The target is the prophage LambdaCh01 protein from Peptoniphilus.

Target sequence: MALTDKQKLVADEYIKTLNRTESYLKYYKNVKNRETARANASRLFNTQEVKEYVEDRMKELDEELIADQREILRMLTRAARRQEIDYQVVMTKKPSFDENGNFLGIEEKPEVVELPTQNKDSIKAQELLGKRFGMWTDKLEIKAESVVIVDDIED

Starting minibinder sequence: EMLLQRIAKLAERLDRAGAPASTIIEVLEAYLDVLGAAPNDSPDSEEKHARAIRILEKYEKQLQ

Predicted complex (target, then binder):
């Protein structure tokens, strides 16, 4: 069976948005109930012709998606290794005294300090790296044997 | 332009602009959520897409 014009429009919208239900609703405006729309969208996208069209279009994007994921890996690795610098303004306080030892007050002074990426951000980045590798064992294998830090390789 | 490509481009722009690690991580988490949810037709998948769109709009506006 050939893909209808309306099916192609819905499929093309899905390729952009990755949201089946909203893509369906964009072109099937008579449907008011979201559960009905979700079921109809699922049925449409499970049609063999639509599945094949979507798969073929997604395959055309593979090289760009792989390149993007390499850059994402680099950014996550930097965060996990605390290679980012955060700047904070802190208020320092110290007591002051006169020459007789009488308390004069608290001197407050803003200072800018450089801090490495905080532990919580590093832990989150490590968590996301683990999630990414789990996704690739489920979906598609892209050089799963090595996580290479390219700027360390000199050979 | 595909949603995943928009999010990845945003992350790269924010990284080049010197955004804090927490901001970059927020955007990258949205990327992974969308990647892991497709081709899902559950309410959970729709929530992840809506969140990713909000993150895109929030930070793309800041870079403009």
């Amino acid at each position: 069976m050939a893909l209808t014009d309306k099916q192609k429009l819905v499929a093309d919208e899905y390729i952009k948005t990755l949201n089946r239900t909203e893509s369906y609703l964009k072109y099937y405006k008579n449907v008011k109930n979201r559960e009905t729309a979700r079921a109809n969208a699922s049925r449409l996208f499970n049609t063999q012709e639509v599945k094949e069209y979507v798969e073929d279009r997604m395959k055309e994007l593979d090289e760009e998606l792989i390149a993007d994921q390499r850059e994402i890996l680099r950014m996550l690795t930097r965060a996990a290794r605390r290679q980012e610098i955060d700047y904070q303004v802190v208020m320092t306080k110290k007591p002051s005294f006169d020459e007789n030892g009488n308390f004069l007050g608290i001197e407050e002074k803003p200072e800018v300090v450089e801090l490495p990426t905080q532990n919580k951000d590093s832990i989150k980045a490590q968590e996301l790296l683990g999630k990414r590798f789990g996704m690739w064992t489920d979906k598609l294998e892209i050089k799963a044997e090595s996580v290479v830090i390219v700027d360390d390789i000199e050979d | 332009e595909m949603l995943l490509q928009r999010i990845a481009k945003l992350a790269e722009r924010l990284d080049r602009a010197g955004a804090p690690a927490s901001t970059i991580i927020e955007v990258l988490e949205a990327y992974l959520d969308v990647l892991g949810a497709a081709p899902n037709d559950s309410p959970d998948s729709e929530e992840k897409h809506a969140r990713a769109i909000r993150i895109l709009e929030k930070y793309e506006k800041q870079l403009q």

All structures described here, and all gains, losses and neutral effects, are computational estimates rather than measurements.

The first design applies p.Glu46Asp to binder helix 3, where the glutamate hydrogen-bonds to target Thr21 and forms salt bridges with Arg34 and Arg38. With this edit, predicted binding improves. Asp46 keeps both bridges and hydrogen-bonds to target Asn19 instead, while binder Ser42 gains a backbone hydrogen bond to target Arg38. The shorter acid may let the surfaces approach more closely. This design becomes the reference, on which further edits are made and judged.

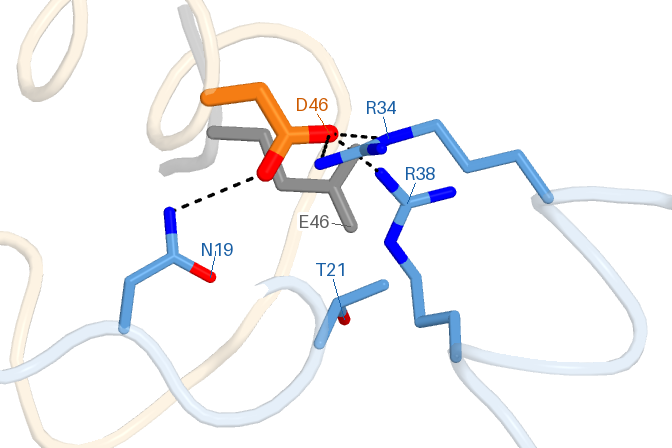
Binder edit p.Glu46Asp, with the old side chain gray, the new one orange, and target Asn19, Thr21, Arg34 and Arg38 blue. Each close-up shows one of several predicted models, with close polar atoms joined by dashes; the text counts only contacts that most of the models share.

The next design combines p.Gln5Asn, p.Glu29Pro and p.Asp33Glu. Binder Gln5 hydrogen-bonds to target Glu64, Glu29 pairs with target Lys124 and touches Leu128, and Asp33 has no stable partner. The variant is predicted to bind far worse. No reliable pose emerges; proline may disrupt helix 2 besides removing a salt bridge, but its effect is not isolated.

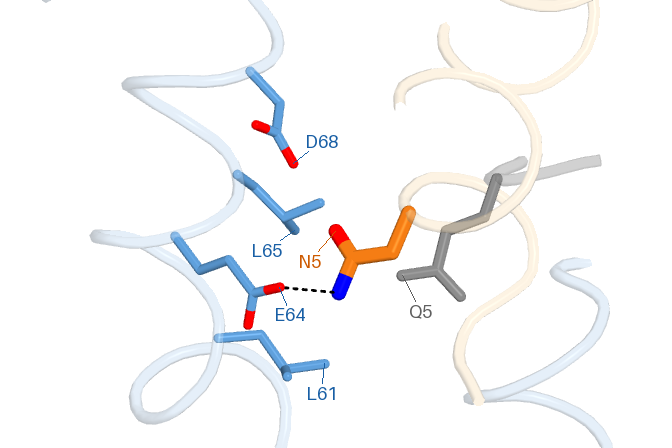
Edit p.Gln5Asn with target Leu61, Glu64, Leu65 and Asp68.

Edit p.Asp41Trp replaces a binder loop residue resting against target Arg38. If the binder undergoes this edit, the complex is expected to form about as readily. Trp41 lies against target Arg20, and the binder's N-terminal contacts rearrange, perhaps with gains offsetting losses. The reference keeps Asp41.

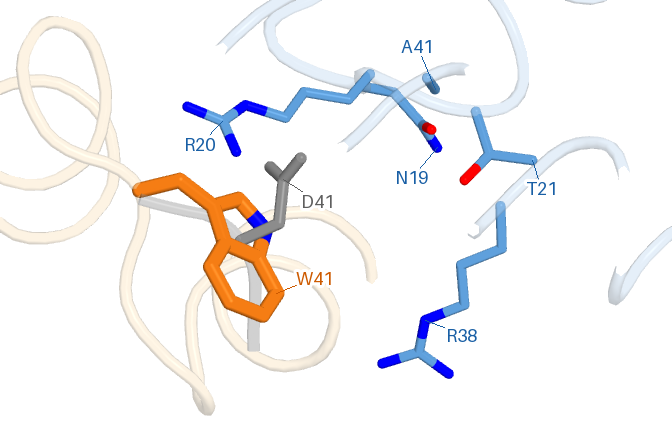
Edit p.Asp41Trp with target Arg20 and Arg38.

Edits p.Gln5Ala, p.Tyr31Arg and p.Asp46Glu alter, respectively, the partners of target Glu64, of Gln69 and Ile72, and of Asn19, Arg34 and Arg38. Due to these edits, the modeled interaction is undermined. The binder cannot be placed with confidence; undoing the earlier gain and putting a charge beside target Ile72 may both contribute.

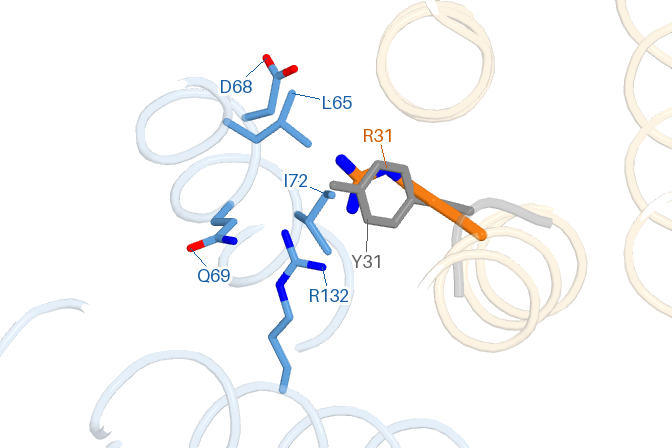
Edit p.Tyr31Arg with target Leu65, Gln69, Ile72 and Arg132.

In p.Ala8Gly, p.Ile24Thr and p.Ser42Ala, the original alanine touches target Asp68, the isoleucine grazes Met75, and the serine makes a backbone hydrogen bond to Arg38. When modeled, this combination appears to impair binding. The replacements only brush target Ile72, Met75 and Arg38, and binder Pro43 loses contact with that arginine. A looser loop and a more flexible helix 1 are plausible causes.

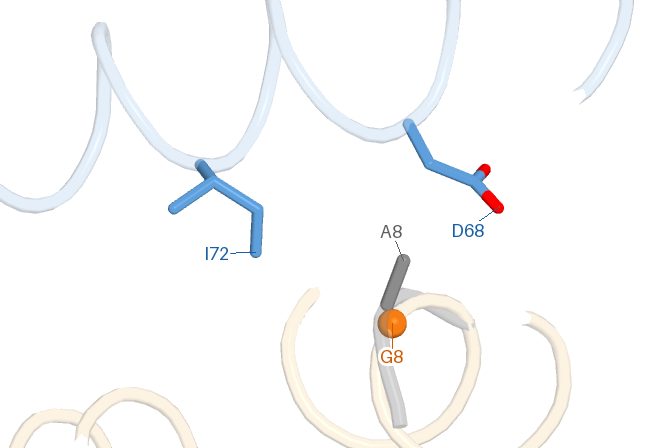
Edit p.Ala8Gly with target Asp68 and Ile72.

Another design carries p.Leu4His, p.Gln5Met and p.Tyr31Leu. Binder Leu4 sits against target Leu18 and Leu65, Gln5 bonds to target Glu64, and Tyr31 meets target Gln69 and Ile72. The computed consequence is that binding worsens sharply. No dependable pose results, although polar histidine would seem a poor match for two leucines.

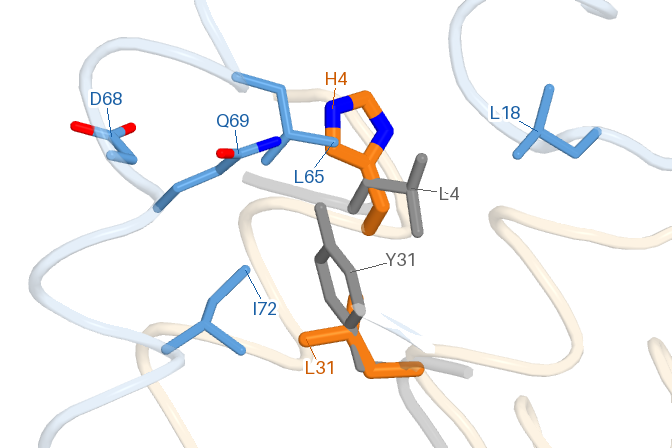
Edits p.Leu4His and p.Tyr31Leu with target Leu18, Leu65, Gln69 and Ile72.

Edit p.Leu3Met changes a helix 1 residue that touches target Thr17 and shares a backbone hydrogen bond with Lys16. The variant is predicted to bind about as well. Met3 loses the packing but keeps the bond, which suggests that the main chain matters more here. The edit is not retained.

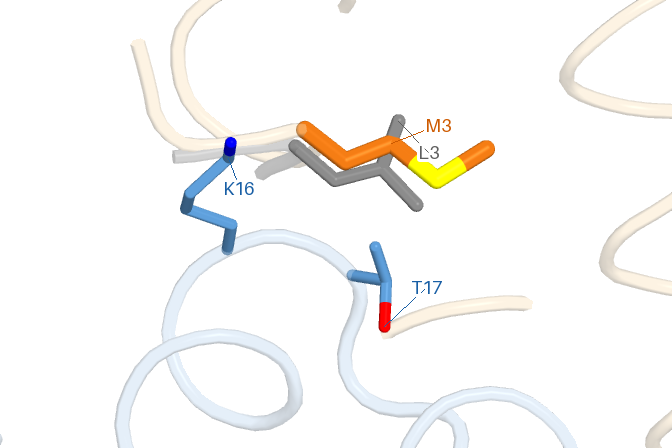
Edit p.Leu3Met with target Lys16 and Thr17.

In helix 2, p.Leu35Ile replaces a leucine in marginal contact with target Gln69 and Met135. With this edit, the complex is expected to form about as readily. Ile35 settles against target Met135, and binder Pro39 gains packing with target Tyr14 and a backbone bond to Arg20. These contacts do not explain the neutral result, and the reference stands.

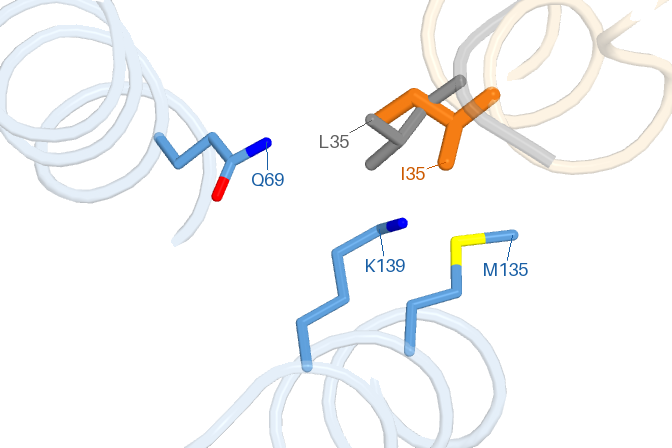
Edit p.Leu35Ile with target Gln69, Met135 and Lys139.

Edits p.Asp15Ser, p.Ala21Gly and p.Asp41Thr come together. Binder Asp15 touches target Met75 and pairs with Arg78, near the like-charged Glu84; binder Ala21 touches target Asp121 and makes a backbone bond to Asp86; binder Asp41 meets target Arg38. Owing to these edits, the predicted interaction is weakened. Ser15 only skims target Met75, Gly21 keeps just the backbone bond, and Thr41 has no lasting contact. These losses probably outweigh the contacts gained elsewhere.

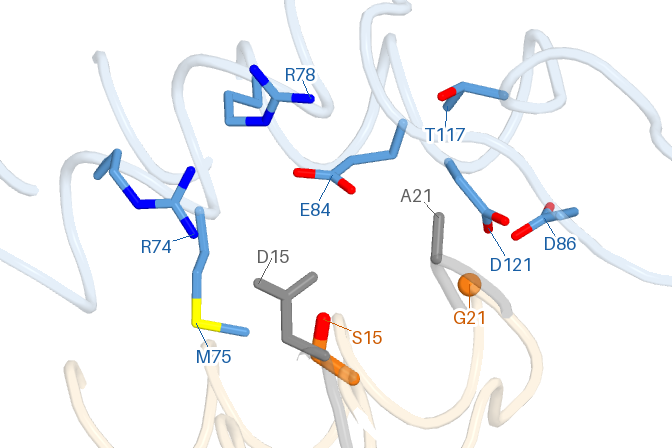
Edits p.Asp15Ser and p.Ala21Gly with target Met75, Arg78, Asp86 and Asp121.

Edits p.Ala21Phe, p.Glu29Leu and p.Pro43Glu replace the respective partners of target Asp86 and Asp121, of Lys124 and Leu128, and of Arg38. As modeled, they appear to impair binding severely. The pose is uncertain, so crowding by phenylalanine and loss of the salt bridge to target Lys124 remain conjectures.

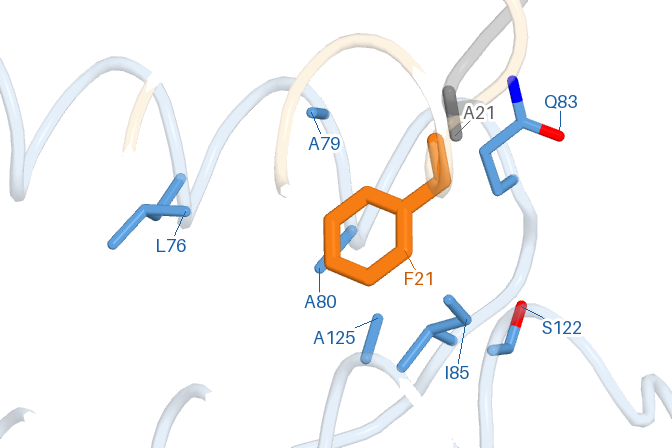
Edit p.Ala21Phe with target Leu76, Ala79, Gln83 and Ile85.

The next design has p.Gln5Glu, p.Ile25Val and p.Pro39Lys. Binder Gln5 bonds to target Glu64, Ile25 nestles against target Ala79, Asp121 and Lys124, and Pro39 grazes target Tyr14 and Arg20. Under these edits, computed binding worsens. Glu5 now touches target Leu65 and Lys39 target Met135, while Val25 retains only target Lys124. The smaller valine may underfill its site, though the other edits could also be responsible.

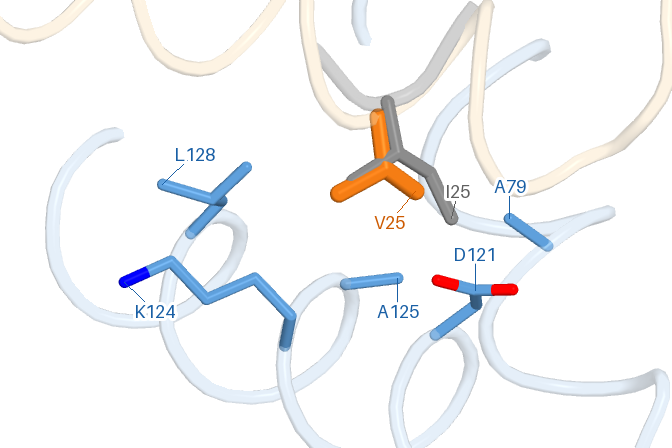
Edit p.Ile25Val with target Ala79, Asp121 and Lys124.

Edit p.Gln5Glu recurs with p.Gly36Val and p.His49Asn. Binder Gln5 bonds to target Glu64, Gly36 has no stable partner, and His49 in helix 3 bonds to the target Thr17 backbone while touching Thr17 and Asn19. This variant is predicted to bind far better. The pose shifts, and Asn49 hydrogen-bonds to target Tyr14 and the backbone of Leu18, against which it also packs. Glu5 meets target Leu65, and Val36 remains unengaged. An amide that both donates and accepts hydrogen bonds may suit position 49, but no edit is isolated. This design becomes the reference.

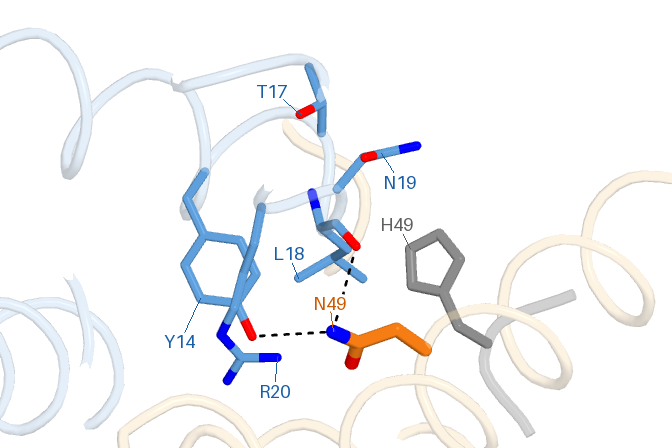
Edit p.His49Asn with target Tyr14, Thr17, Leu18 and Asn19.

Helix 2 then receives p.Leu28Met, p.Leu35Lys and p.Val36Thr. Binder Leu28 contacts target Met75 and Leu76, Leu35 contacts target Met58 and Asp62, and Val36 is free. With these edits, the complex is expected to form much less readily. No trustworthy pose is obtained; added polarity on a largely hydrophobic face may be the cause.

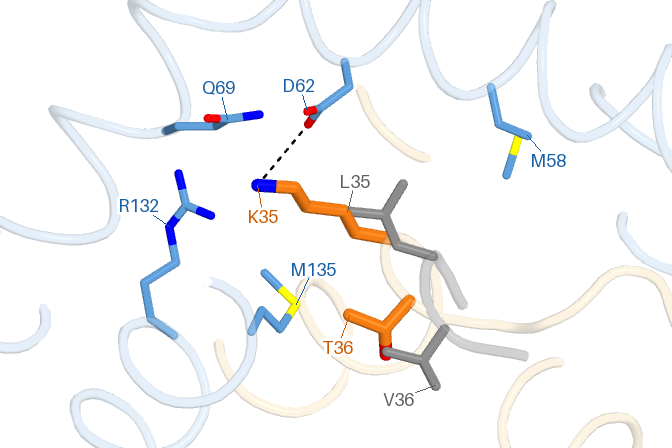
Edits p.Leu35Lys and p.Val36Thr with target Met58, Asp62 and Met135.

Edits p.Asp15Arg, p.Leu28Phe and p.Pro39Arg replace an aspartate touching target Met75 and paired with Arg78, a leucine against Met75 and Leu76, and a proline against Glu55. Due to these edits, the modeled interaction is reinforced. In a shifted pose, Arg15 meets target Glu71, and Phe28 spans target Gln69, Ile72, Leu73 and Leu76. Binder Arg39 lies along target Glu55, Met135 and Trp136 and hydrogen-bonds to the Met135 backbone. Fuller hydrophobic packing and positive charges near glutamates may share the credit. All three edits enter the reference.

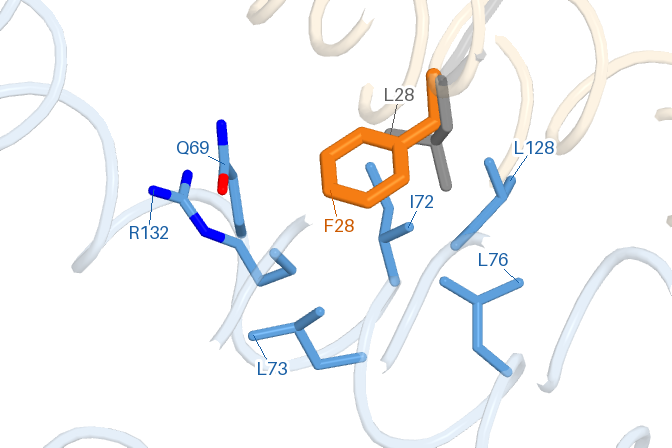
Edit p.Leu28Phe, with the old binder laid onto the new pose, beside target Gln69, Ile72, Leu73 and Leu76.

Edit p.Arg39Lys exchanges the arginine beside target Glu55, Met135 and Trp136. In the model, it appears to leave binding essentially unaffected. Lys39 keeps the backbone bond and the contact with target Trp136, and adds a salt bridge to Asp138 that may compensate for reduced packing. The reference keeps Arg39.

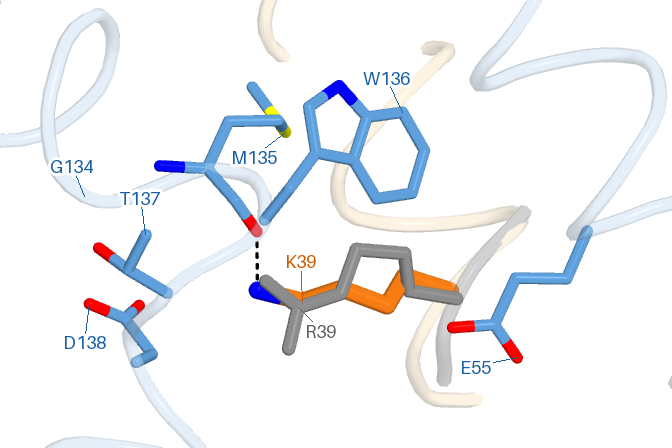
Edit p.Arg39Lys with target Glu55, Met135, Trp136 and Asp138.

Edit p.Arg15Ala truncates the helix 1 side chain lying against target Glu71. The predicted consequence is that binding worsens. Ala15 still touches that glutamate, while binder Arg39 loses its packing with target Met135. A long, positive side chain probably suits this acidic neighbor better, although no salt bridge is modeled there.

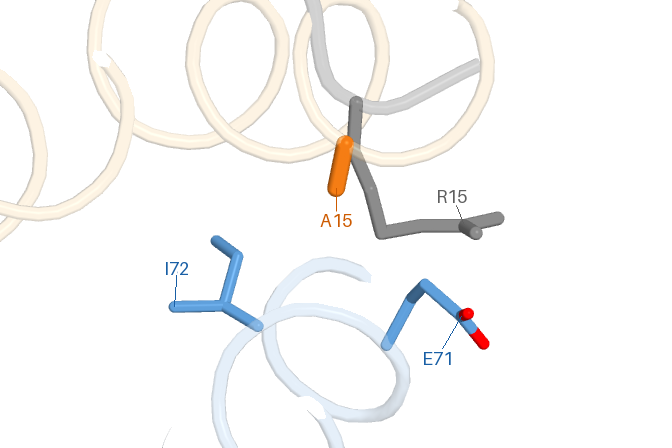
Edit p.Arg15Ala with target Glu71 and Ile72.

Edits p.Glu5Val, p.Leu14Pro and p.Ser22Tyr replace a glutamate touching target Leu65 and two residues without stable target contacts. The variant is predicted to bind worse. Val5 keeps its partner, Tyr22 finds none, and Pro14 takes over from binder Arg15 at target Glu71. Proline may distort helix 1, and binder Glu12 now approaches the like-charged target Asp68.

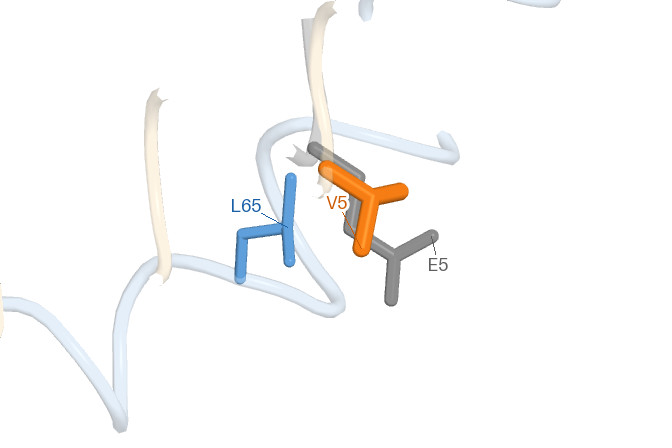
Edit p.Glu5Val with target Leu65.

The best design overall carries p.Gln5Glu, p.Asp15Arg, p.Leu28Phe, p.Gly36Val, p.Pro39Arg, p.Glu46Asp and p.His49Asn. It is predicted to bind far better than the starting design, with a confidently modeled interface.

Final sequence: EMLLERIAKLAERLRRAGAPASTIIEVFEAYLDVLVAARNDSPDSDEKNARAIRILEKYEKQLQ

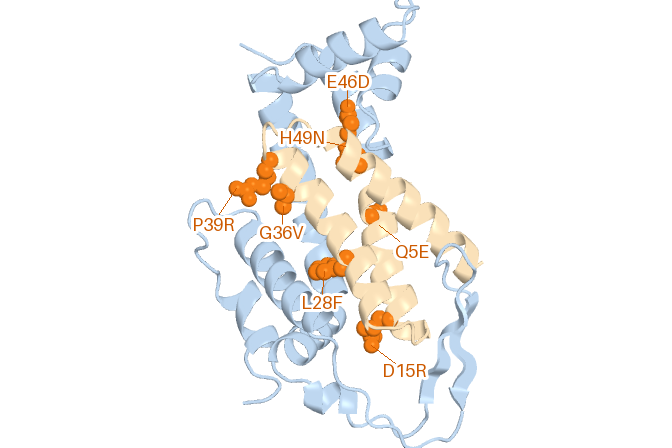
The final complex, with the target pale blue, the binder pale orange, and side chains that differ from the start as orange spheres.

The predictions favor a binder with a broad hydrophobic face on helix 2. Binder Ile24, Ile25 and Phe28 cover target Ile72, Leu73, Met75 and Leu76, while binder Leu32, Leu35 and Val36 cover target Leu128, Met135 and Trp136. Alongside them, binder Tyr31 hydrogen-bonds to target Asp62, and binder Glu29 and Asp33 pair with target Lys124 and Lys131. The binder's Leu3 backbone and Asn49 amide hold the target segment from Tyr14 to Leu18.

Single edits support aspartate over glutamate at binder position 46, finally paired with target Arg20; arginine over alanine at 15; and either arginine or lysine at 39. On the weaker evidence of combined edits, the predictions disfavor proline or glycine introduced into helices, a smaller side chain at 25, loss of the acid at 29, and more polar replacements at 4, 31 and 35.